The target is DNA-deoxyinosine glycosylase from the Terrabacteria group.

Target sequence: MKTEKLVHPFLPVYDENTRVLILGSFPSVKSREAGFYYMNPHNRFFQVLGALLNENLVDASVEEKTKLLLKHRIGLFDVVRSCKIKGSQDASITEVEVNDLAKIIRESRVERIFLNGKLAYKLFLKYFPQYASRATLLPSTSPANASYRLTDLIEKWQVILF

Starting minibinder sequence: MEALERLLGDPEEFIREAARLMLEMGAEELREEIWRMFDFTDDLFEFKELMELVEREAERIRREQ

Predicted structure:
Amino acid sequence: MKTEKLVHPFLPVYDENTRVLILGSFPSVKSREAGFYYMNPHNRFFQVLGALLNENLVDASVEEKTKLLLKHRIGLFDVVRSCKIKGSQDASITEVEVNDLAKIIRESRVERIFLNGKLAYKLFLKYFPQYASRATLLPSTSPANASYRLTDLIEKWQVILF
Amino acid sequence: MEALERLLGDPEEFIREAARLMLEMGAEELREEIWRMFDFTDDLFEFKELMELVEREAERIRREQ
């Protein structure tokens, strides 16, 4: 089966006051279908951030999630604008075009950038080496990172509250 | 597969059960089911690492039988 080109279908979350930018690589199928970040029910992202921020992010609507993130000066986006993803046997990404992350950084007060998972981190360093000093790899909140318990993730992700 | 979902959060048991299913249904079929169920399109390295751990555990179980 020939792989299709995938394009990032929704907007970044940020405003002029955003201090922390959290980046994934490219949104999952369920996130693309829902039109928002980390919408796979097994992704622990909102459980982690909810615990750290003392907010009920898990049950919040997309609008409320956005308001709460901006309240805490947290931005969300992904490194990849478009790509091809080969299926489970290859489990690979090709033909990568990246989002204009420099624009977000210029338009905000981003001090630190956290990469949710190894692919995001690898691609970020490749395409945005000028921002490497602000970048920190965090263990993926994805269900694929099955070796991390929720409590382990919360412990590691505490660094976003610097 | 429902059993695997309930083992999320218990790494050792998750990997052991996935390895058992791999021996039962085959590596290719299990890999496809995990790919589909967990929606791994955005964490490709973690998916690959998980499948390597599962394959290693399956090989260990097969040798121990």
């Amino acid at each position: 089966m020939k792989t299709e080109k995938l394009v990032h279908p929704f907007l970044p979350v940020y405003d002029e006051n955003t201090r922390v930018l959290i980046l994934g690589s490219f949104p999952s199928v369920k996130s693309r279908e829902a039109g928002f970040y980390y919408m796979n029910p097994h992704n622990r992202f909102f459980q982690v951030l909810g615990a750290l921020l003392n907010e009920n992010l898990v049950d919040a609507s997309v609008e409320e999630k956005t308001k709460l993130l901006l309240k805490h000066r947290i931005g969300l986006f992904d490194v990849v604008r478009s790509c091809k993803i080969k299926g489970s046997q290859d489990a690979s990404i090709t033909e990568v075009e990246v989002n204009d992350l420099a624009k977000i950084i210029r338009e905000s007060r981003v001090e630190r950038i956290f990469l949710n998972g190894k692919l995001a981190y690898k691609l970020f360093l490749k395409y945005f080496p000028q921002y490497a000093s602000r970048a920190t790899l965090l263990p993926s909140t994805s269900p694929a990172n099955a070796s991390y318990r929720l409590t382990d993730l919360i412990e590691k992700w505490q660094v976003i509250l610097f | 597969m429902e059993a695997l979902e309930r083992l999320l959060g218990d790494p050792e048991e998750f990997i052991r059960e996935a390895a058992r299913l791999m021996l039962e249904m085959g590596a290719e079929e299990l890999r496809e089911e995990i790919w589909r169920m967990f929606d791994f399109t955005d964490d490709l390295f973690e998916f690959k690492e998980l499948m390597e751990l599962v394959e290693r555990e399956a090989e260990r179980i097969r040798r121990e039988q």

Nothing here is measured in a lab: every structure and outcome is a computed prediction.

## Variant 1

What does p.Leu44Phe + p.Glu46Gln do to the starting binder, the first baseline? Predicted affinity is lower. Phe44 keeps leucine's contacts with target Ala91, Ser92, Ile93 and Leu119 and adds Ile85, which binder Trp35 stops touching. Neutral Gln46 loses the hydrogen bond to the backbone of target Lys118, and binder Asp43 lets go of target Ser142. Either the added bulk or the missing charge could be responsible.

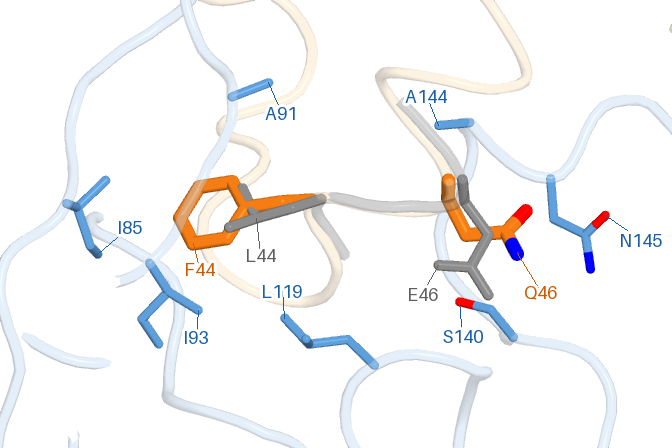
p.Leu44Phe + p.Glu46Gln, with old side chains gray, new ones orange, and target residues including Ile85, Leu119 and Ser140 blue. The close-ups each come from a single predicted structure, whose polar contacts are dashed; the text goes by what most predictions agree on, which may be fewer bonds.

## Variant 2

How does p.Glu5Ser + p.Leu44Met fare? It has lower predicted affinity than the baseline. The short Ser5 only grazes target His42, against which glutamate rested. Met44 preserves leucine's contacts and also reaches target Ile85. The cost may lie in looser packing at position 5 or in methionine's greater flexibility.

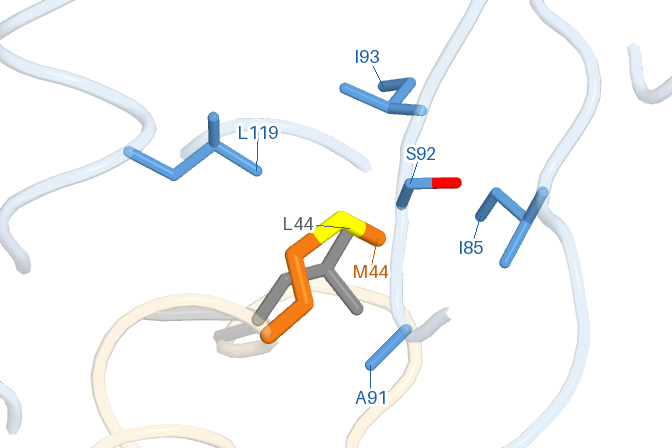
p.Leu44Met among target Ile85, Ala91, Ser92, Ile93 and Leu119.

## Variant 3

What follows from p.Glu46Phe? Predicted affinity is lower, and the binder cannot be placed reliably. Glu46 hydrogen-bonds to the backbone of target Lys118 and lies against Ser140, Ala144 and Asn145. This largely polar site probably suits a carboxylate better than a hydrophobic ring.

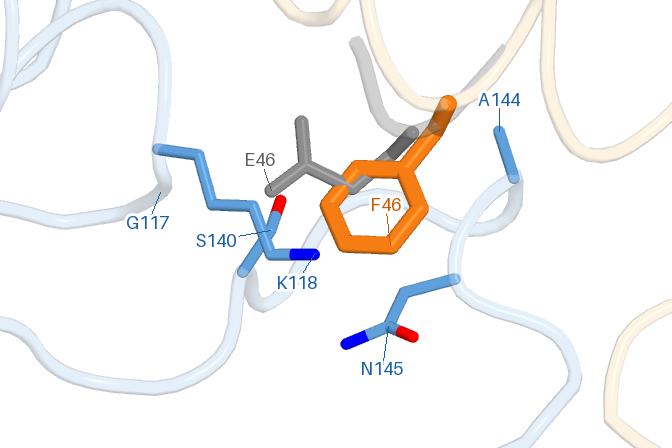
p.Glu46Phe near target Lys118, Ser140, Ala144 and Asn145.

## Variant 4

How does the binder respond to p.Phe38Arg? Its predicted affinity is far lower. In the baseline, Phe38 in helix 3 leans on target Pro143 while its backbone hydrogen-bonds to target Asn40. A flexible, charged arginine may replace that ring poorly, though the modelled arrangement is too uncertain to show how.

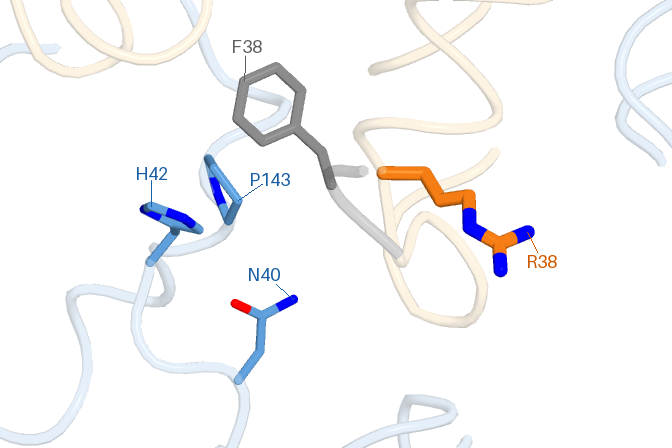
p.Phe38Arg beside target Asn40, His42 and Pro143.

## Variant 5

What is the effect of p.Asp10Pro + p.Glu46Asp? The pair gives lower predicted affinity. Binder residue 10 only skims target Arg149, before and after. Asp46 keeps its charge but is one carbon shorter: it loses target Lys118 and hydrogen-bonds to Ser140, while binder Asp43 loses its own bond to that serine. Reach may therefore matter at 46, although proline could also strain its loop.

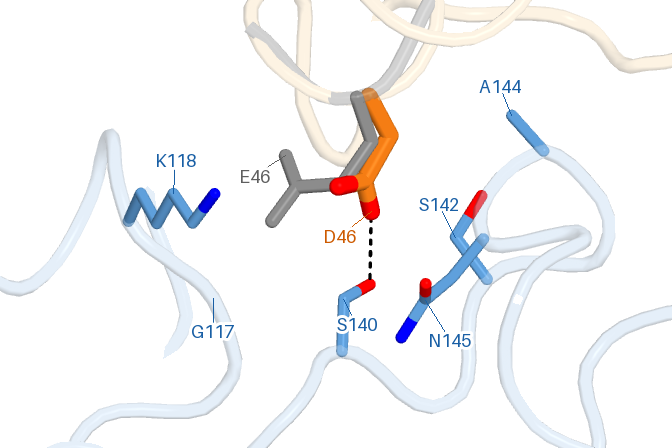
p.Glu46Asp near target Lys118, Ser140, Ala144 and Asn145.

## Variant 6

What happens with p.Phe38Asn? Predicted affinity is far lower, and no dependable binding arrangement emerges. Small, neutral asparagine fares like long, charged arginine, which suggests that the shared problem is removing the hydrophobic ring that lies against target Pro143 in the baseline.

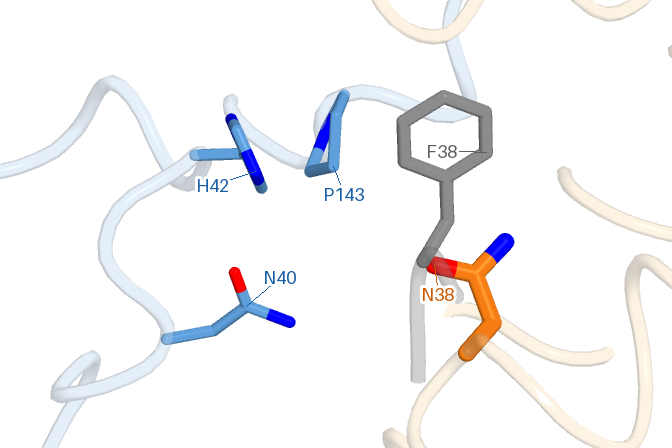
p.Phe38Asn beside target Asn40, His42 and Pro143.

## Variant 7

How does p.Asp39Phe compare with the baseline? It comes out lower in predicted affinity. Asp39, in the loop between helices 3 and 4, hydrogen-bonds to target Ser28 and the backbone of Val29 and Lys30. Phenylalanine's ring cannot make these bonds and settles against target Ile85, apparently a poor exchange. The backbone bond from binder Phe38 to target Asn40 also disappears.

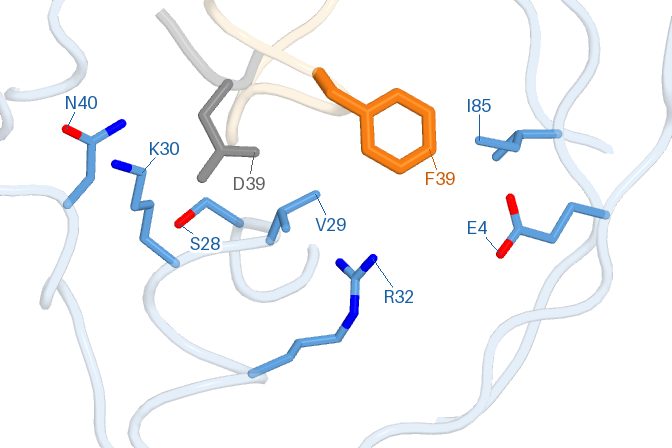
p.Asp39Phe with target Ser28, Val29, Lys30, Asn40 and Ile85.

## Variant 8

What comes of p.Met37Arg + p.Phe45Leu? Predicted affinity is higher, and both mutations enter the baseline. Met37 has no steady target contact, and Arg37 merely brushes target Lys30. The smaller Leu45 stays against target Lys118 and Leu119 but leaves Lys122.

Elsewhere, binder Asp10 gains a salt bridge to target Arg149, and binder Asp39 and Thr41 gain hydrogen bonds to target Asn40 and Val29, respectively. Some packing goes, including binder Phe38 against target Pro143. The binder may be settling into better polar contacts, but neither mutation can be credited alone.

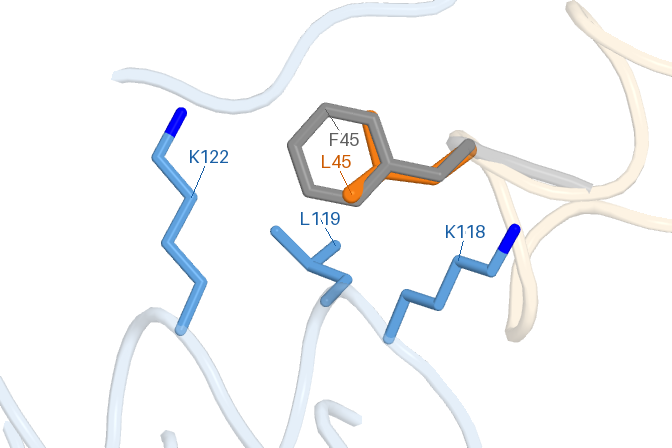
p.Phe45Leu beside target Lys118, Leu119 and Lys122.

## Variant 9

What does p.Pro11Asp change? Predicted affinity is lower than in the new baseline. Pro11 in helix 2 touches target Ala146 and Arg149, whereas aspartate retains only Ala146. Binder Asp10 also loses its salt bridge to that arginine, so adding an acid near a positive residue seems here to disturb an existing pairing.

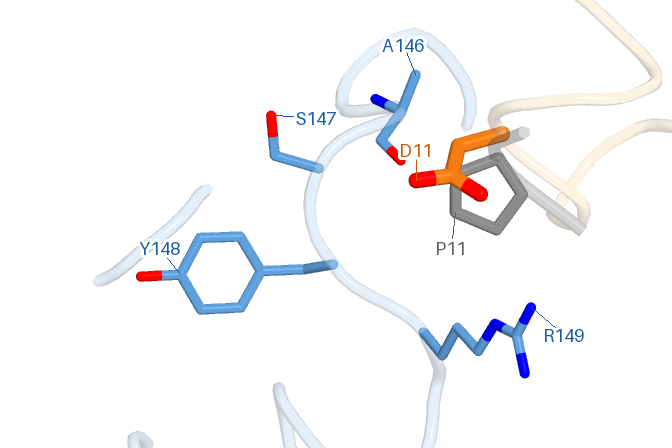
p.Pro11Asp near target Ala146, Ser147, Tyr148 and Arg149.

## Variant 10

Where does p.Leu50Met leave the binder? Predicted affinity is about the same, so the baseline keeps leucine. Leu50 in helix 4 hardly reaches target Ala144 and Ala146. The longer methionine does rest on Ala146, but this small hydrophobic contact appears to add little.

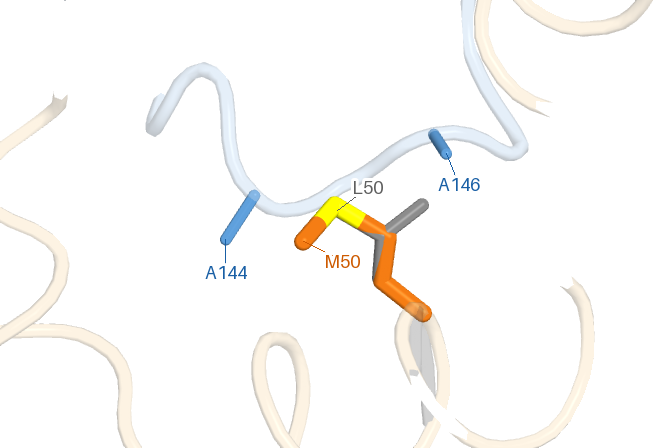
p.Leu50Met beside target Ala144 and Ala146.

## Variant 11

How does p.Glu49Trp + p.Leu50Tyr turn out? The result is far lower predicted affinity. Trp49 gives up glutamate's salt bridge and packing with target Lys118 for a glancing touch on Ser147, while Tyr50 meets target Ala146. Binder Glu46 also loses its bond to the backbone of that lysine. Loosening the hold on Lys118 is a plausible cause, though tyrosine's bulk may contribute.

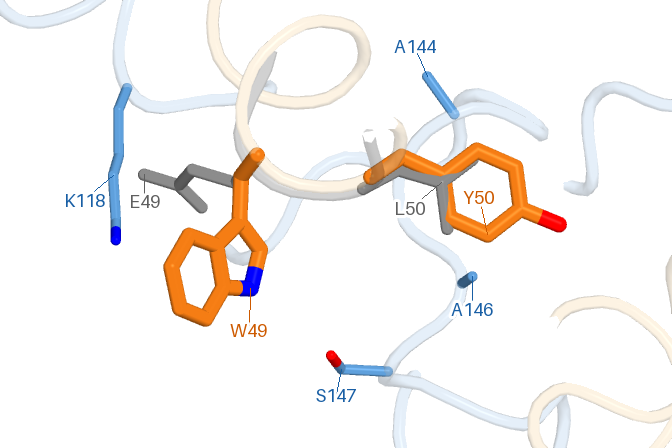
p.Glu49Trp + p.Leu50Tyr with target Lys118, Ala144, Ala146 and Ser147.

## Variant 12

What results from p.Asp39Asn? Predicted affinity is far lower. Asp39 hydrogen-bonds to target Ser28, Val29, Lys30 and Asn40, and asparagine keeps only the bond to the Val29 backbone. Binder Thr41 loses its bond to that backbone too. Although similar in shape, asparagine drops the charge and swaps an accepting oxygen for a donor, which probably mismatches this cluster of target donors.

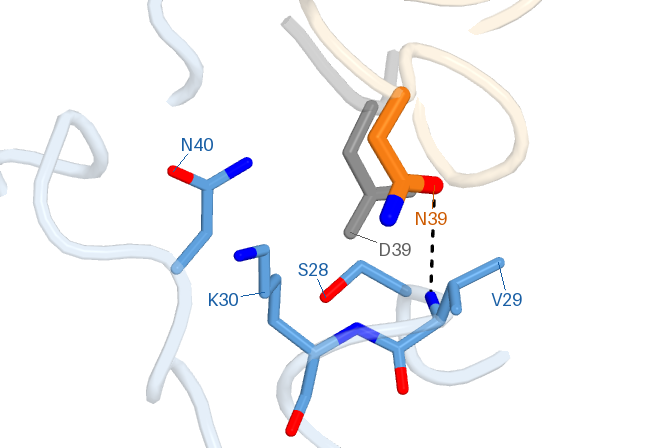
p.Asp39Asn beside target Ser28, Val29, Lys30 and Asn40.

## Variant 13

How does p.Phe40Met affect the design? Predicted affinity is higher, and Met40 joins the baseline. Both side chains lie against target Pro143 and Ala144, but the neighbours gain packing: binder Phe38, Asp39 and Thr41 meet target His42, Asn40 and Val29, respectively. Flexible methionine may let the loop fit more closely, despite a few losses such as the backbone bond from binder Asp42 to target Ser25.

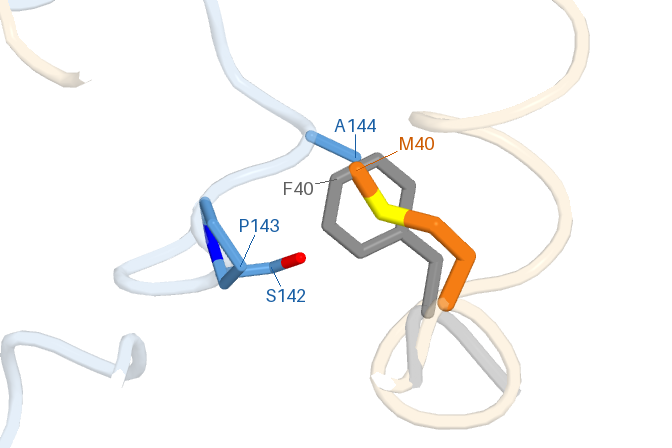
p.Phe40Met next to target Ser142, Pro143 and Ala144.

## Variant 14

What happens with p.Trp35Phe + p.Arg37Asp? Predicted affinity is far lower, and the binder's placement becomes uncertain. In the baseline, Trp35 spans target Ile85, Gly87, Ser88 and Ala91, while Arg37 just skims target His42. A smaller ring might cover less of that surface, but this variant cannot separate its effect from the charge reversal.

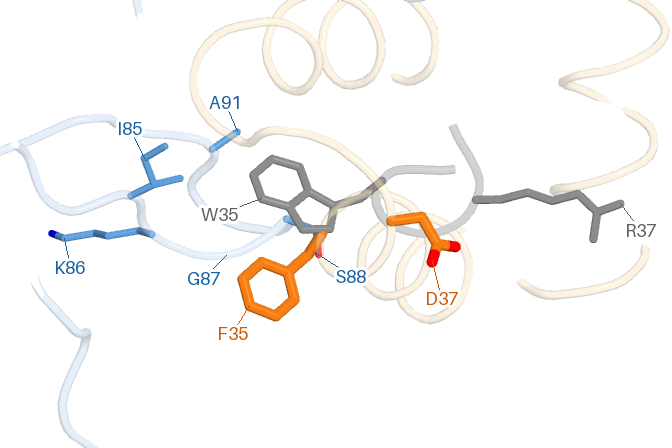
p.Trp35Phe + p.Arg37Asp laid onto the baseline's pose, with target Ile85, Gly87, Ser88 and Ala91.

## Variant 15

What does p.Arg37Asp do alone? It also gives far lower predicted affinity, with no reliable placement. This mutation is thus enough for a large loss, leaving the effect of p.Trp35Phe unknown. Arginine's faint contact with target His42 does not explain the result. Aspartate might destabilize helix 3 or repel the binder's nearby acidic loop.

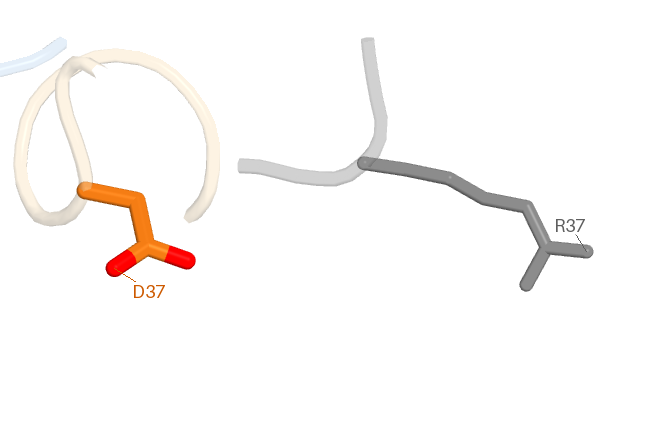
p.Arg37Asp laid onto the baseline's pose, with no target residue close enough to draw.

## Variant 16

How does p.Pro11Lys + p.Leu44Gln fare? Its predicted affinity is far lower. Lys11 trades contact with target Arg149 for a hydrogen bond to Ser147. Gln44 bonds to the backbone of target Ile93 and still touches Ser92, but loses leucine's packing against Ile85, Ala91, Ile93 and Leu119. The new bonds probably cannot repay that hydrophobic loss, though either mutation may contribute.

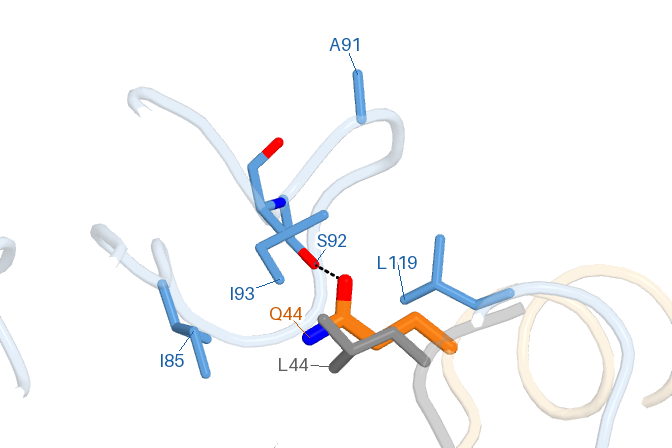
p.Leu44Gln among target Ile85, Ala91, Ser92, Ile93 and Leu119.

## What the target wants

The best design carries p.Met37Arg + p.Phe40Met + p.Phe45Leu, and its predicted affinity is far higher than the starting binder's.

Final sequence: MEALERLLGDPEEFIREAARLMLEMGAEELREEIWRRFDMTDDLLEFKELMELVEREAERIRREQ

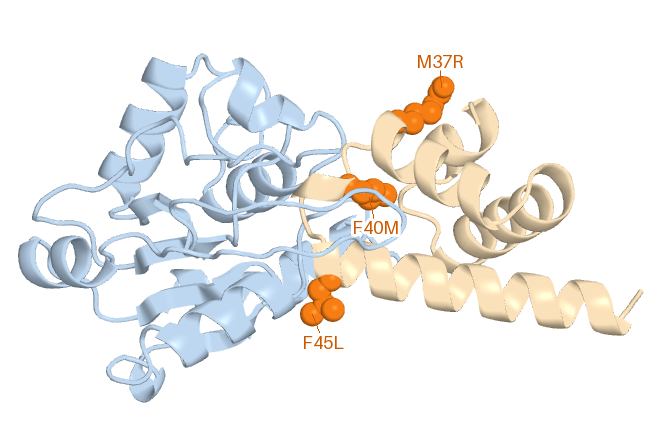
The final complex, with the target pale blue, the binder pale orange and the mutated side chains as orange spheres.

In and around the binder's central loop, the predictions favor aspartate at 39 to accept hydrogen bonds from target Ser28, Val29 and Lys30. They prefer phenylalanine to polar residues at 38, and methionine to phenylalanine at 40. Binder Trp35 covers the target surface around Ile85 and Ser88, though it is never varied alone.

Along helix 4, the favored design puts leucine at 44 and 45 against the hydrophobic patch around target Leu119. Glutamate at 46 meets target Ser140 and Asn145, and glutamate at 49 pairs with target Lys118. Further out, binder Asp10 and Pro11 hold target Arg149. Several of these preferences rest on paired mutations and are less certain.

The predictions argue against aspartate at 11 or 37, replacing the acids at 39, 46 or 49 with rings, and even the mild swap to asparagine at 39. They also suggest caution about trading hydrophobic packing at 44 for a hydrogen bond.